# Side-chain swaps in a minibinder for ribosomal protein L30

The target is bacterial 50S ribosomal protein L30.

Target sequence: MLRIKLVKSPIGQNPKNRATTQALGLRKISQVIEKEDTPSVRGMVHAIHHMLQVWDGETLIHDGTKVRKKATRKGRKPSEKRGADK

Starting minibinder: SEEEDYREFMRVFREFRRRRGNLKMEYAGDIFSLAMNGLEEGLSEREIYRRIENWGEENVPEEVRDEEIHREIFRRFYEYHKRNQ

Computed backbone of the complex, before any changes:
């Protein structure tokens, strides 16, 4: 059994990804469903894994929430804008 | 309905995309749904937008993160959802 959580909205996705989301039976952000672990389900999950969090038993095998840039802001101290001193 | 939601989403998104060409449809879609979910949970407008800001810091690349545009489109989506509750 795979446990599948939708973590991105289908409404902002291309038609193919929206259709795949519907085929899995997912409609709303945060909805959780369970599906039999079949090649068909795995194929659909793979196609839209960026929209999902997926568990195989207790093991998280896909995490769409980790698809982001590493543009965290905070590495820099406010040494102030002294860029002006050069 | 889903069809009505999609139609309104696209109308608003296309309007905002003309004003800011780097607004990504997937992020606008997430904002649309987060506003709906927040209203269903009984959150205030302010609480919902705070959730969206936190989401944006984690999920929207800095190069396309425009807080002003995201706030404006949120307000339009929020009003739509509130009117249809």
């Amino acid at each position: 059994m795979l446990r599948i959580k939708l973590v991105k909205s289908p409404i902002g996705q291309n038609p193919k990804n929206r259709a795949t989301t519907q085929a899995l039976g997912l409609r709303k952000i945060s909805q959780v469903i369970e599906k039999e672990d079949t090649p068909s389900v795995r194929g659909m999950v793979h196609a839209i894994h960026h929209m999902l969090q997926v568990w195989d038993g207790e093991t998280l095998i896909h995490d769409g929430t980790k698809v982001r840039k590493k543009a965290t802001r905070k590495g820099r101290k406010p040494s102030e804008k002294r860029g002006a001193d050069k | 309905s889903e069809e009505e939601d999609y139609r309104e989403f696209m109308r608003v998104f296309r309007e905002f995309r003309r004003r800011r060409g780097n607004l990504k449809m997937e992020y606008a879609g997430d904002i649309f749904s987060l506003a709906m979910n927040g209203l269903e949970e009984g959150l205030s407008e302010r609480e919902i937008y705070r959730r969206i800001e936190n989401w944006g810091e984690e999920n929207v690349p800095e190069e396309v993160r425009d807080e002003e545009i995201h706030r404006e489109i949120f307000r339009r989506f929020y009003e739509y959802h509130k009117r249809n509750q």

All structures and binding changes described here are computed predictions, not experimental observations.

1. What does E2L + D5T + E26Q do to the starting binder? Predicted binding is much weaker, so the starting design remains the parent, the best design so far. In helix 1, E2 forms a salt bridge with target R27 and D5 grazes target I11. In helix 2, E26 pairs with target K8. The variant cannot be placed reliably on the target. Lost charge pairing may contribute, but the swaps cannot be judged separately.

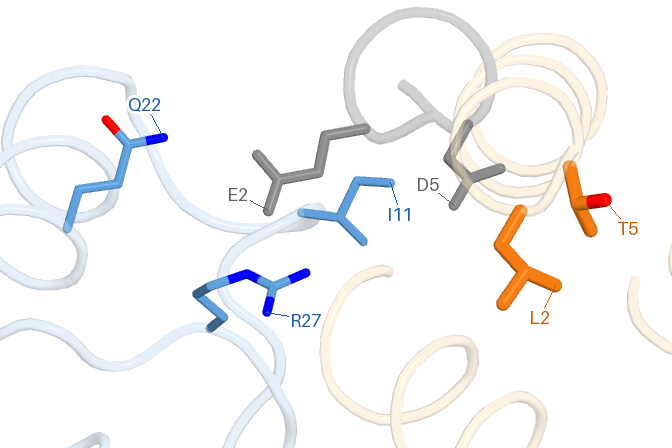
E2L + D5T overlaid on the parent's pose near target I11, Q22 and R27, with old side chains gray, new ones orange and target residues blue. These views use one predicted model apiece and draw its polar contacts as dashes; the text goes by what most predictions agree on, which may be fewer bonds.

2. How does F9Q + E58Y + E62F fare? It is predicted to be very harmful, and no dependable binding mode emerges. F9, in helix 1, rests against target I11 and G12, whereas E58 in helix 3 and E62 in a loop make no lasting contact. Putting a polar amide where a ring covers a hydrophobic target side chain is the likeliest cause.

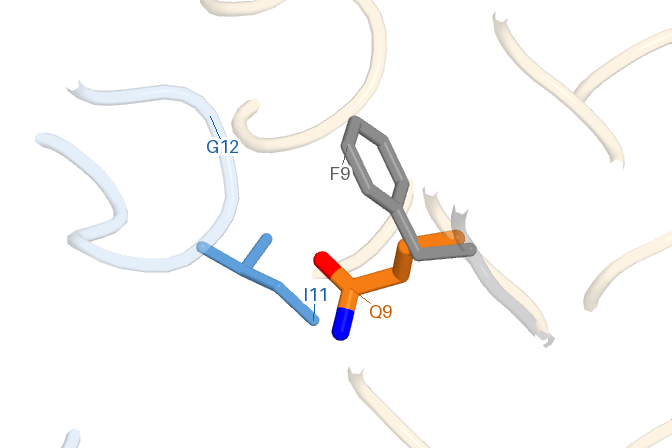
F9Q overlaid on the parent's pose beside target I11 and G12.

3. What follows from F13M + E26Q + V60Y? Predicted binding is stronger, and this variant becomes the parent. E26 had a salt bridge to target K8 and a backbone hydrogen bond with target G12. Q26 instead lies against K8 and hydrogen-bonds to target Q13 and the backbone of target S9, as suits an amide that can both donate and accept. The binder shifts, losing its D30 salt bridge to K8, its Y6 contact with I11 and its P61 contact with target K69.

Positions 13 and 60 make no steady contact before or after, so Q26 is the plausible source of the gain. It is not isolated, however, and did not rescue variant 1.

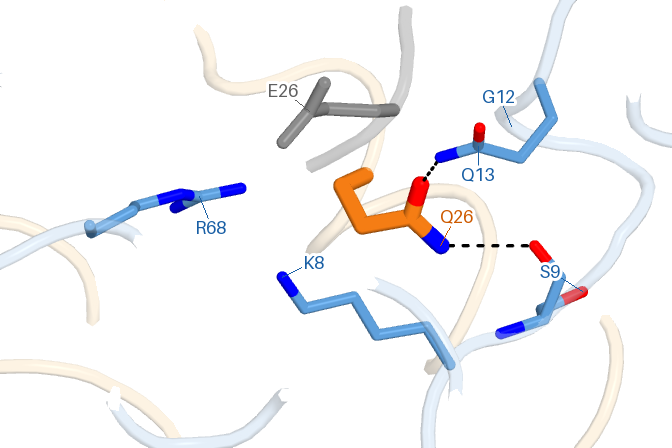
E26Q among target K8, S9, G12, Q13 and R68.

4. Does S33N + M36S + V64I change anything? It is predicted to be helpful and is carried forward. In helix 2, S33 hydrogen-bonded to target S9. The longer N33 fits against target S9 and I29 and hydrogen-bonds to the backbone of target R27 and I29. Reaching this exposed loop backbone probably outweighs the binder's loss of F9 contact with target G12. Neither position 36 nor 64 holds the target in parent or variant, though indirect effects are possible.

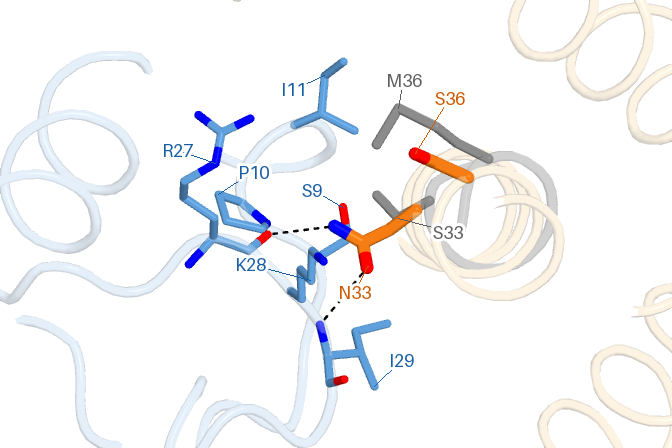
S33N + M36S beside target S9 to I11 and R27 to I29.

5. What is the effect of F9W + F32L + N33L? Predicted binding is far weaker, with no trustworthy placement. The binder's F9 and F32 both cover target I11, and these swaps enlarge one and shrink the other. Leucine at 33 also lacks asparagine's hydrogen-bonding side chain. Hydrophobicity alone seems a poor substitute for shape and polar pairing.

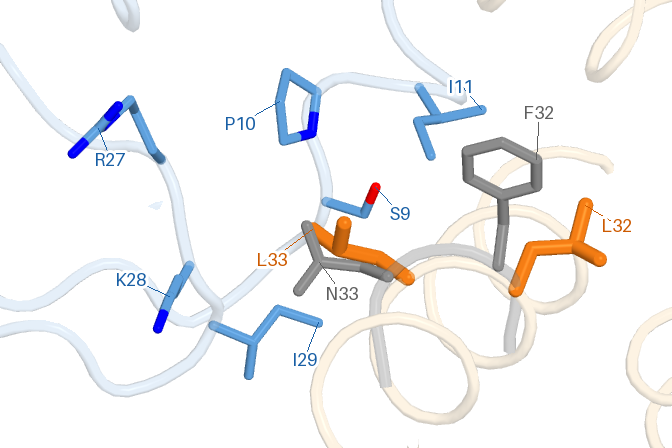
N33L + F32L beside target S9 to I11 and R27 to I29.

6. How does the binder respond to Y6W + G29T + F32V? The combination is predicted to be highly harmful, leaving the complex ill-defined. In the parent, Y6 leans on target R18, the backbone of G29 hydrogen-bonds to target S9, and F32 meets target I11. Threonine may crowd the close approach that glycine allows, valine may fall short of I11, and tryptophan may fit poorly against R18.

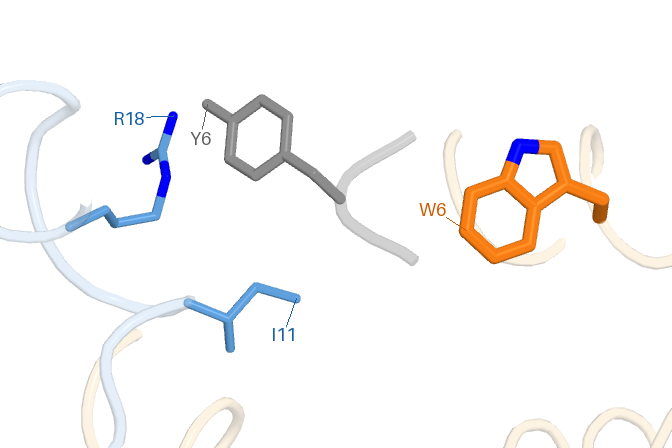
Y6W overlaid on the parent's pose near target I11 and R18.

7. What comes of Q26E + N33A + N54E? Predicted binding is much weaker. E26 only skims target G12, Q13 and R68, without Q26's hydrogen bonds or the original salt bridge. A33 still touches target I29 but loses the hydrogen bonds to the target backbone. Position 54, in helix 3, stays out of contact. As the binder shifts, F9 regains target G12 and N37 leaves target K28. The result fits the idea that the amides at 26 and 33 anchor the interface.

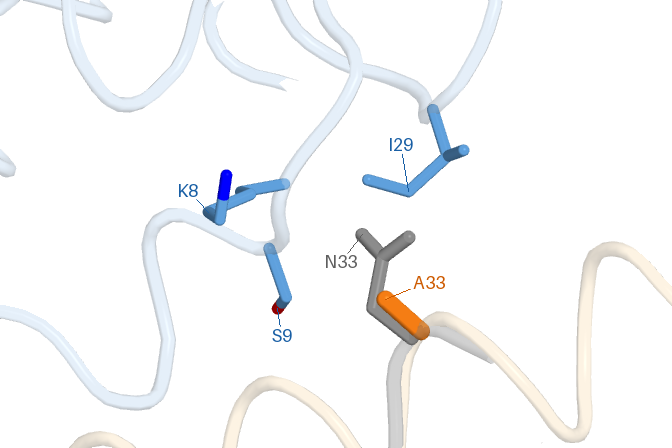
N33A near target K8, S9 and I29, with the parent overlaid on the variant's pose.

8. What about E63D alone, in a binder loop? Predicted binding is stronger, making this the new parent. The swap shortens the side chain and keeps its negative charge. Neither version has a lasting target contact, so the contacts do not explain the gain.

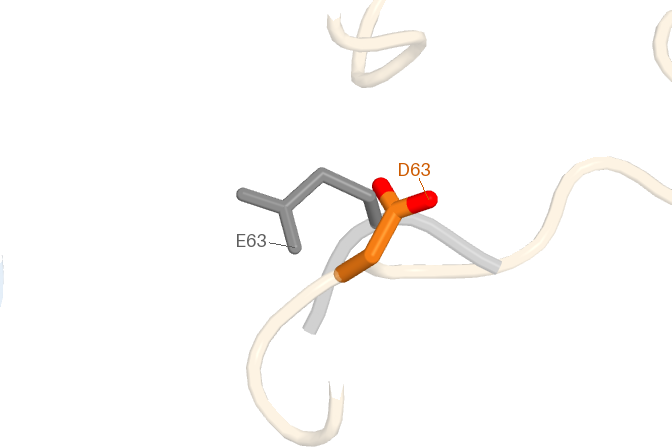
E63D with the parent overlaid on the variant's pose and no target residue near enough to draw.

9. Where does F9K + Q26M + F32H lead? It is predicted to be very harmful, and the binder's position becomes uncertain. The phenylalanines over target I11 give way to a charged chain and a polar ring, while methionine cannot reproduce Q26's hydrogen bonds to target S9 and Q13. The chemistry appears mismatched at both sites.

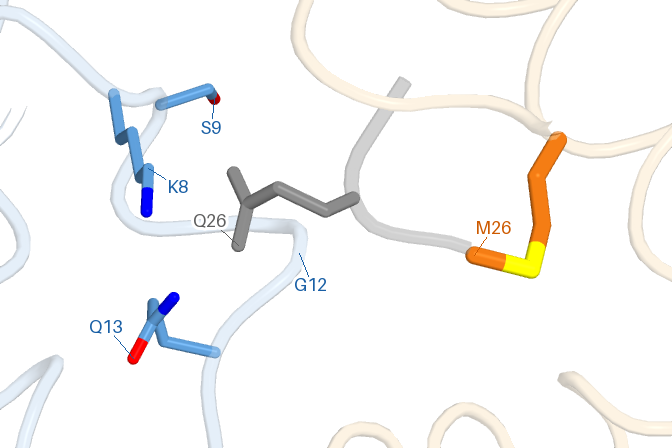
Q26M overlaid on the parent's pose among target K8, S9, G12 and Q13.

10. How does E2N + D30H + P61A compare with the parent? Its predicted binding is far weaker, with no reliable docking. By now E2 merely brushes target Q22, and P61 has no steady partner. D30, in helix 2, hydrogen-bonds to the backbone of target S9 and sits against target I29. That makes D30H the main suspect, since a bulky ring may not fit where the short carboxylate does.

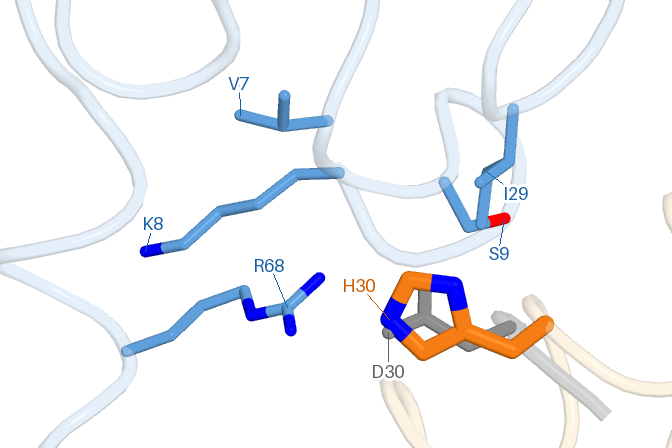
D30H near target V7, K8, S9, I29 and R68.

11. What happens with F9M + N37Y + E40G? The set is predicted to be strongly harmful and yields no credible complex. In the parent, N37 lies against target K28 and E40 forms a salt bridge with it. Glycine removes that charge and may loosen helix 2, tyrosine adds bulk, and methionine replaces the ring on target I11. Any of these could matter.

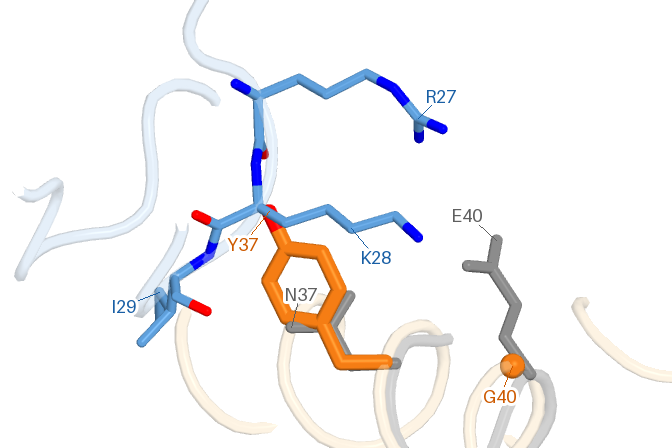
N37Y + E40G overlaid on the parent's pose near target R27, K28 and I29.

12. What does F9Q + F32Q + E40R do? Predicted binding is much weaker, and no clear arrangement is found. The glutamines remove the aromatic cover from target I11. Arginine puts a positive charge where E40 paired with target K28, plausibly turning attraction into repulsion.

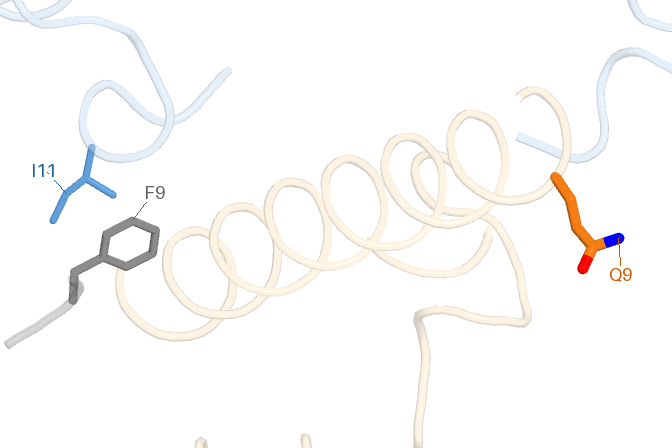
F9Q overlaid on the parent's pose beside target I11.

13. Does N22D, in the loop before helix 2, matter by itself? It is predicted to be very harmful, and the binder can no longer be placed with confidence. N22 has no stable target contact, so the interface offers no direct explanation. The added charge might disturb the loop, but that is conjecture.

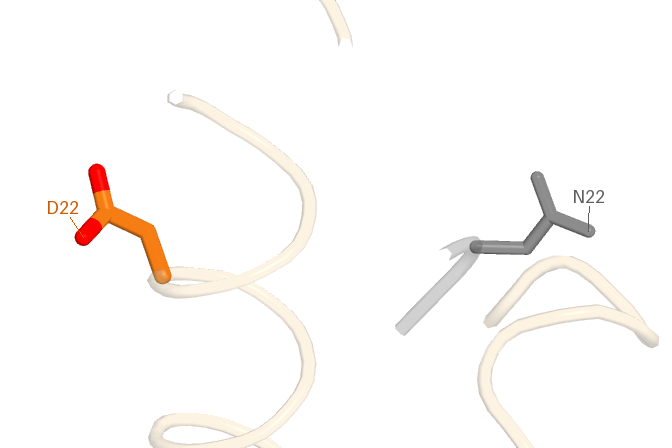
N22D overlaid on the parent's pose, with no target residue within drawing range.

14. What results from M25Q + D30E + E40Q, all in helix 2? Predicted binding is far weaker, with the docking unresolved. M25 only grazes target G12, so the other swaps look more significant. Glutamate keeps D30's charge but may overreach the backbone of target S9, and glutamine at 40 cannot form a salt bridge with target K28.

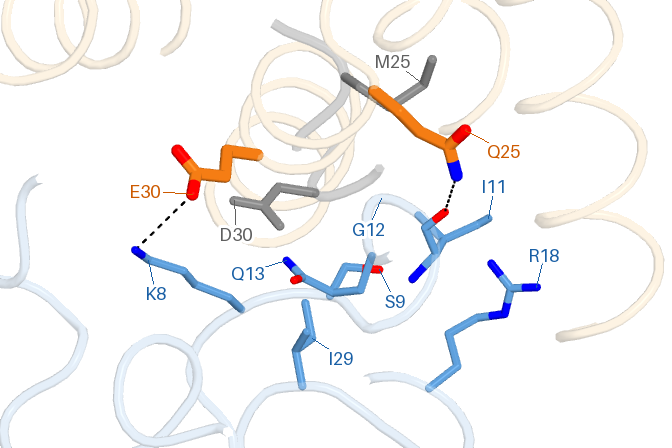
D30E + M25Q near target K8, S9, I11, G12, Q13, R18 and I29.

15. How does F9V + E40Q + W55M turn out? It is predicted to be highly harmful, again without a dependable placement. W55, in helix 3, spreads over target V7 and I29, which the slimmer methionine probably covers less well. Valine likewise offers target I11 less surface, and the charge facing target K28 is gone.

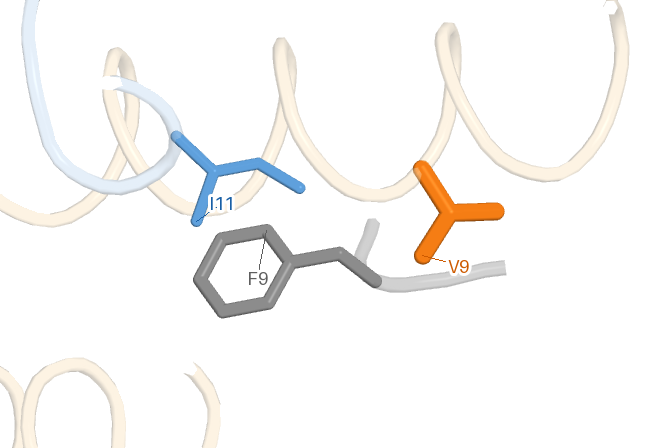
F9V overlaid on the parent's pose next to target I11.

16. What does the loop swap G21P do? It is predicted to be harmless, with about the same binding, and the parent is kept. Neither residue engages the target steadily. The loop apparently accepts a much stiffer backbone here, despite its sensitivity to N22D next door.

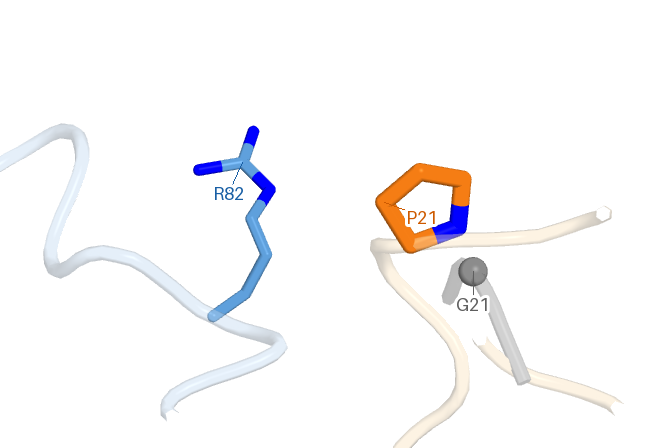
G21P with target R82.

17. What is the outcome of K24T + N33D + L34Y? Predicted binding is much weaker, although many contacts survive. D33 touches target S9, K28 and I29 and hydrogen-bonds to S9 and the I29 backbone, but loses N33's bond to the target R27 backbone. Y34 meets I29 as L34 did, and loop position 24 stays out of contact.

Elsewhere in the binder, F9 gains target G12 and S36 hydrogen-bonds to K28, but Q26 loses its hold on target K8, S9 and Q13. That loss, along with aspartate's inability to donate a side-chain hydrogen bond, may outweigh the gains.

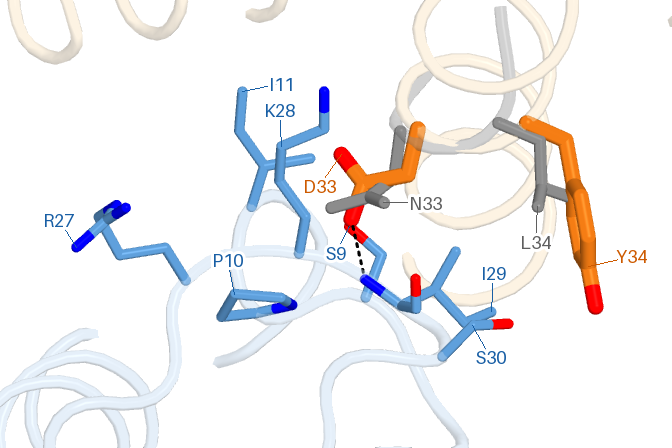
N33D + L34Y beside target S9 to I11 and R27 to S30.

18. What does E2A + F9M + N59D bring? It is predicted to be very harmful, leaving no convincing complex. E2 only brushes target Q22, and N59 in helix 3 is just as marginal against target T65. Losing the F9 ring from target I11 is the likeliest explanation, though swaps away from the interface have also mattered.

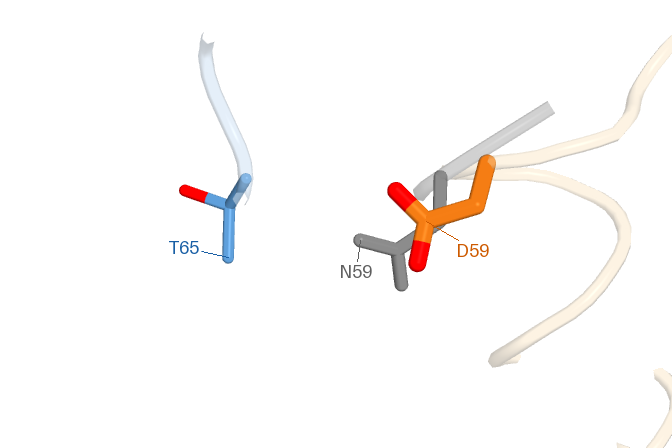
N59D overlaid on the parent's pose near target T65.

The best design overall is variant 8, which carries F13M + E26Q + S33N + M36S + V60Y + E63D + V64I. Its interface is modelled with confidence, and its predicted binding is far stronger than that of the starting design.

Final minibinder: SEEEDYREFMRVMREFRRRRGNLKMQYAGDIFNLASNGLEEGLSEREIYRRIENWGEENYPEDIRDEEIHREIFRRFYEYHKRNQ

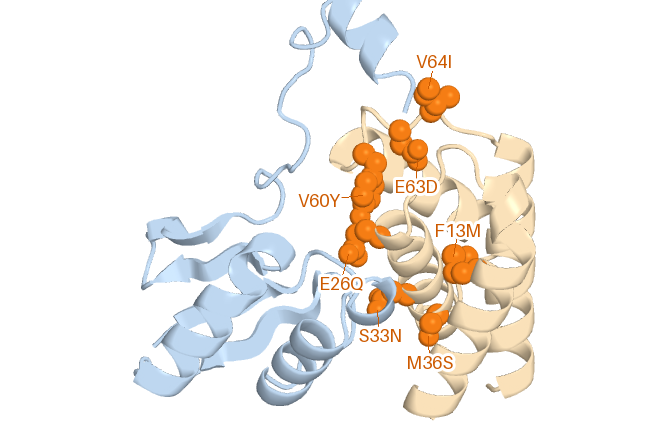
The final complex, with the target pale blue, the binder pale orange and side chains that differ from the start as orange spheres.

For this target, the predictions favor a binder whose helix 2 presents small or polar residues to target S9 and its surroundings. Glutamine at binder position 26 reaches target K8, S9 and Q13, and asparagine at 33 hydrogen-bonds to the backbone of target R27 and I29. Between them, G29 allows a close approach to S9 and the short D30 meets its backbone. Further along, N37 and the acidic E40 attend to target K28.

Around this polar center, the predictions favor hydrophobic cover: binder F9 and F32 on target I11, L34 on target I29, and W55 on target V7 and I29, with Y6 against target R18.

They disfavor replacing either phenylalanine, even with another hydrophobic residue, adding bulk at 29 or 30, giving up the amides at 26 and 33, and removing or reversing the charge at 40. These preferences are inferred from combined swaps, so no single position is proven essential. The only isolated effects come from binder loops, where D63 is favored, proline at 21 is tolerated and aspartate at 22 is best avoided.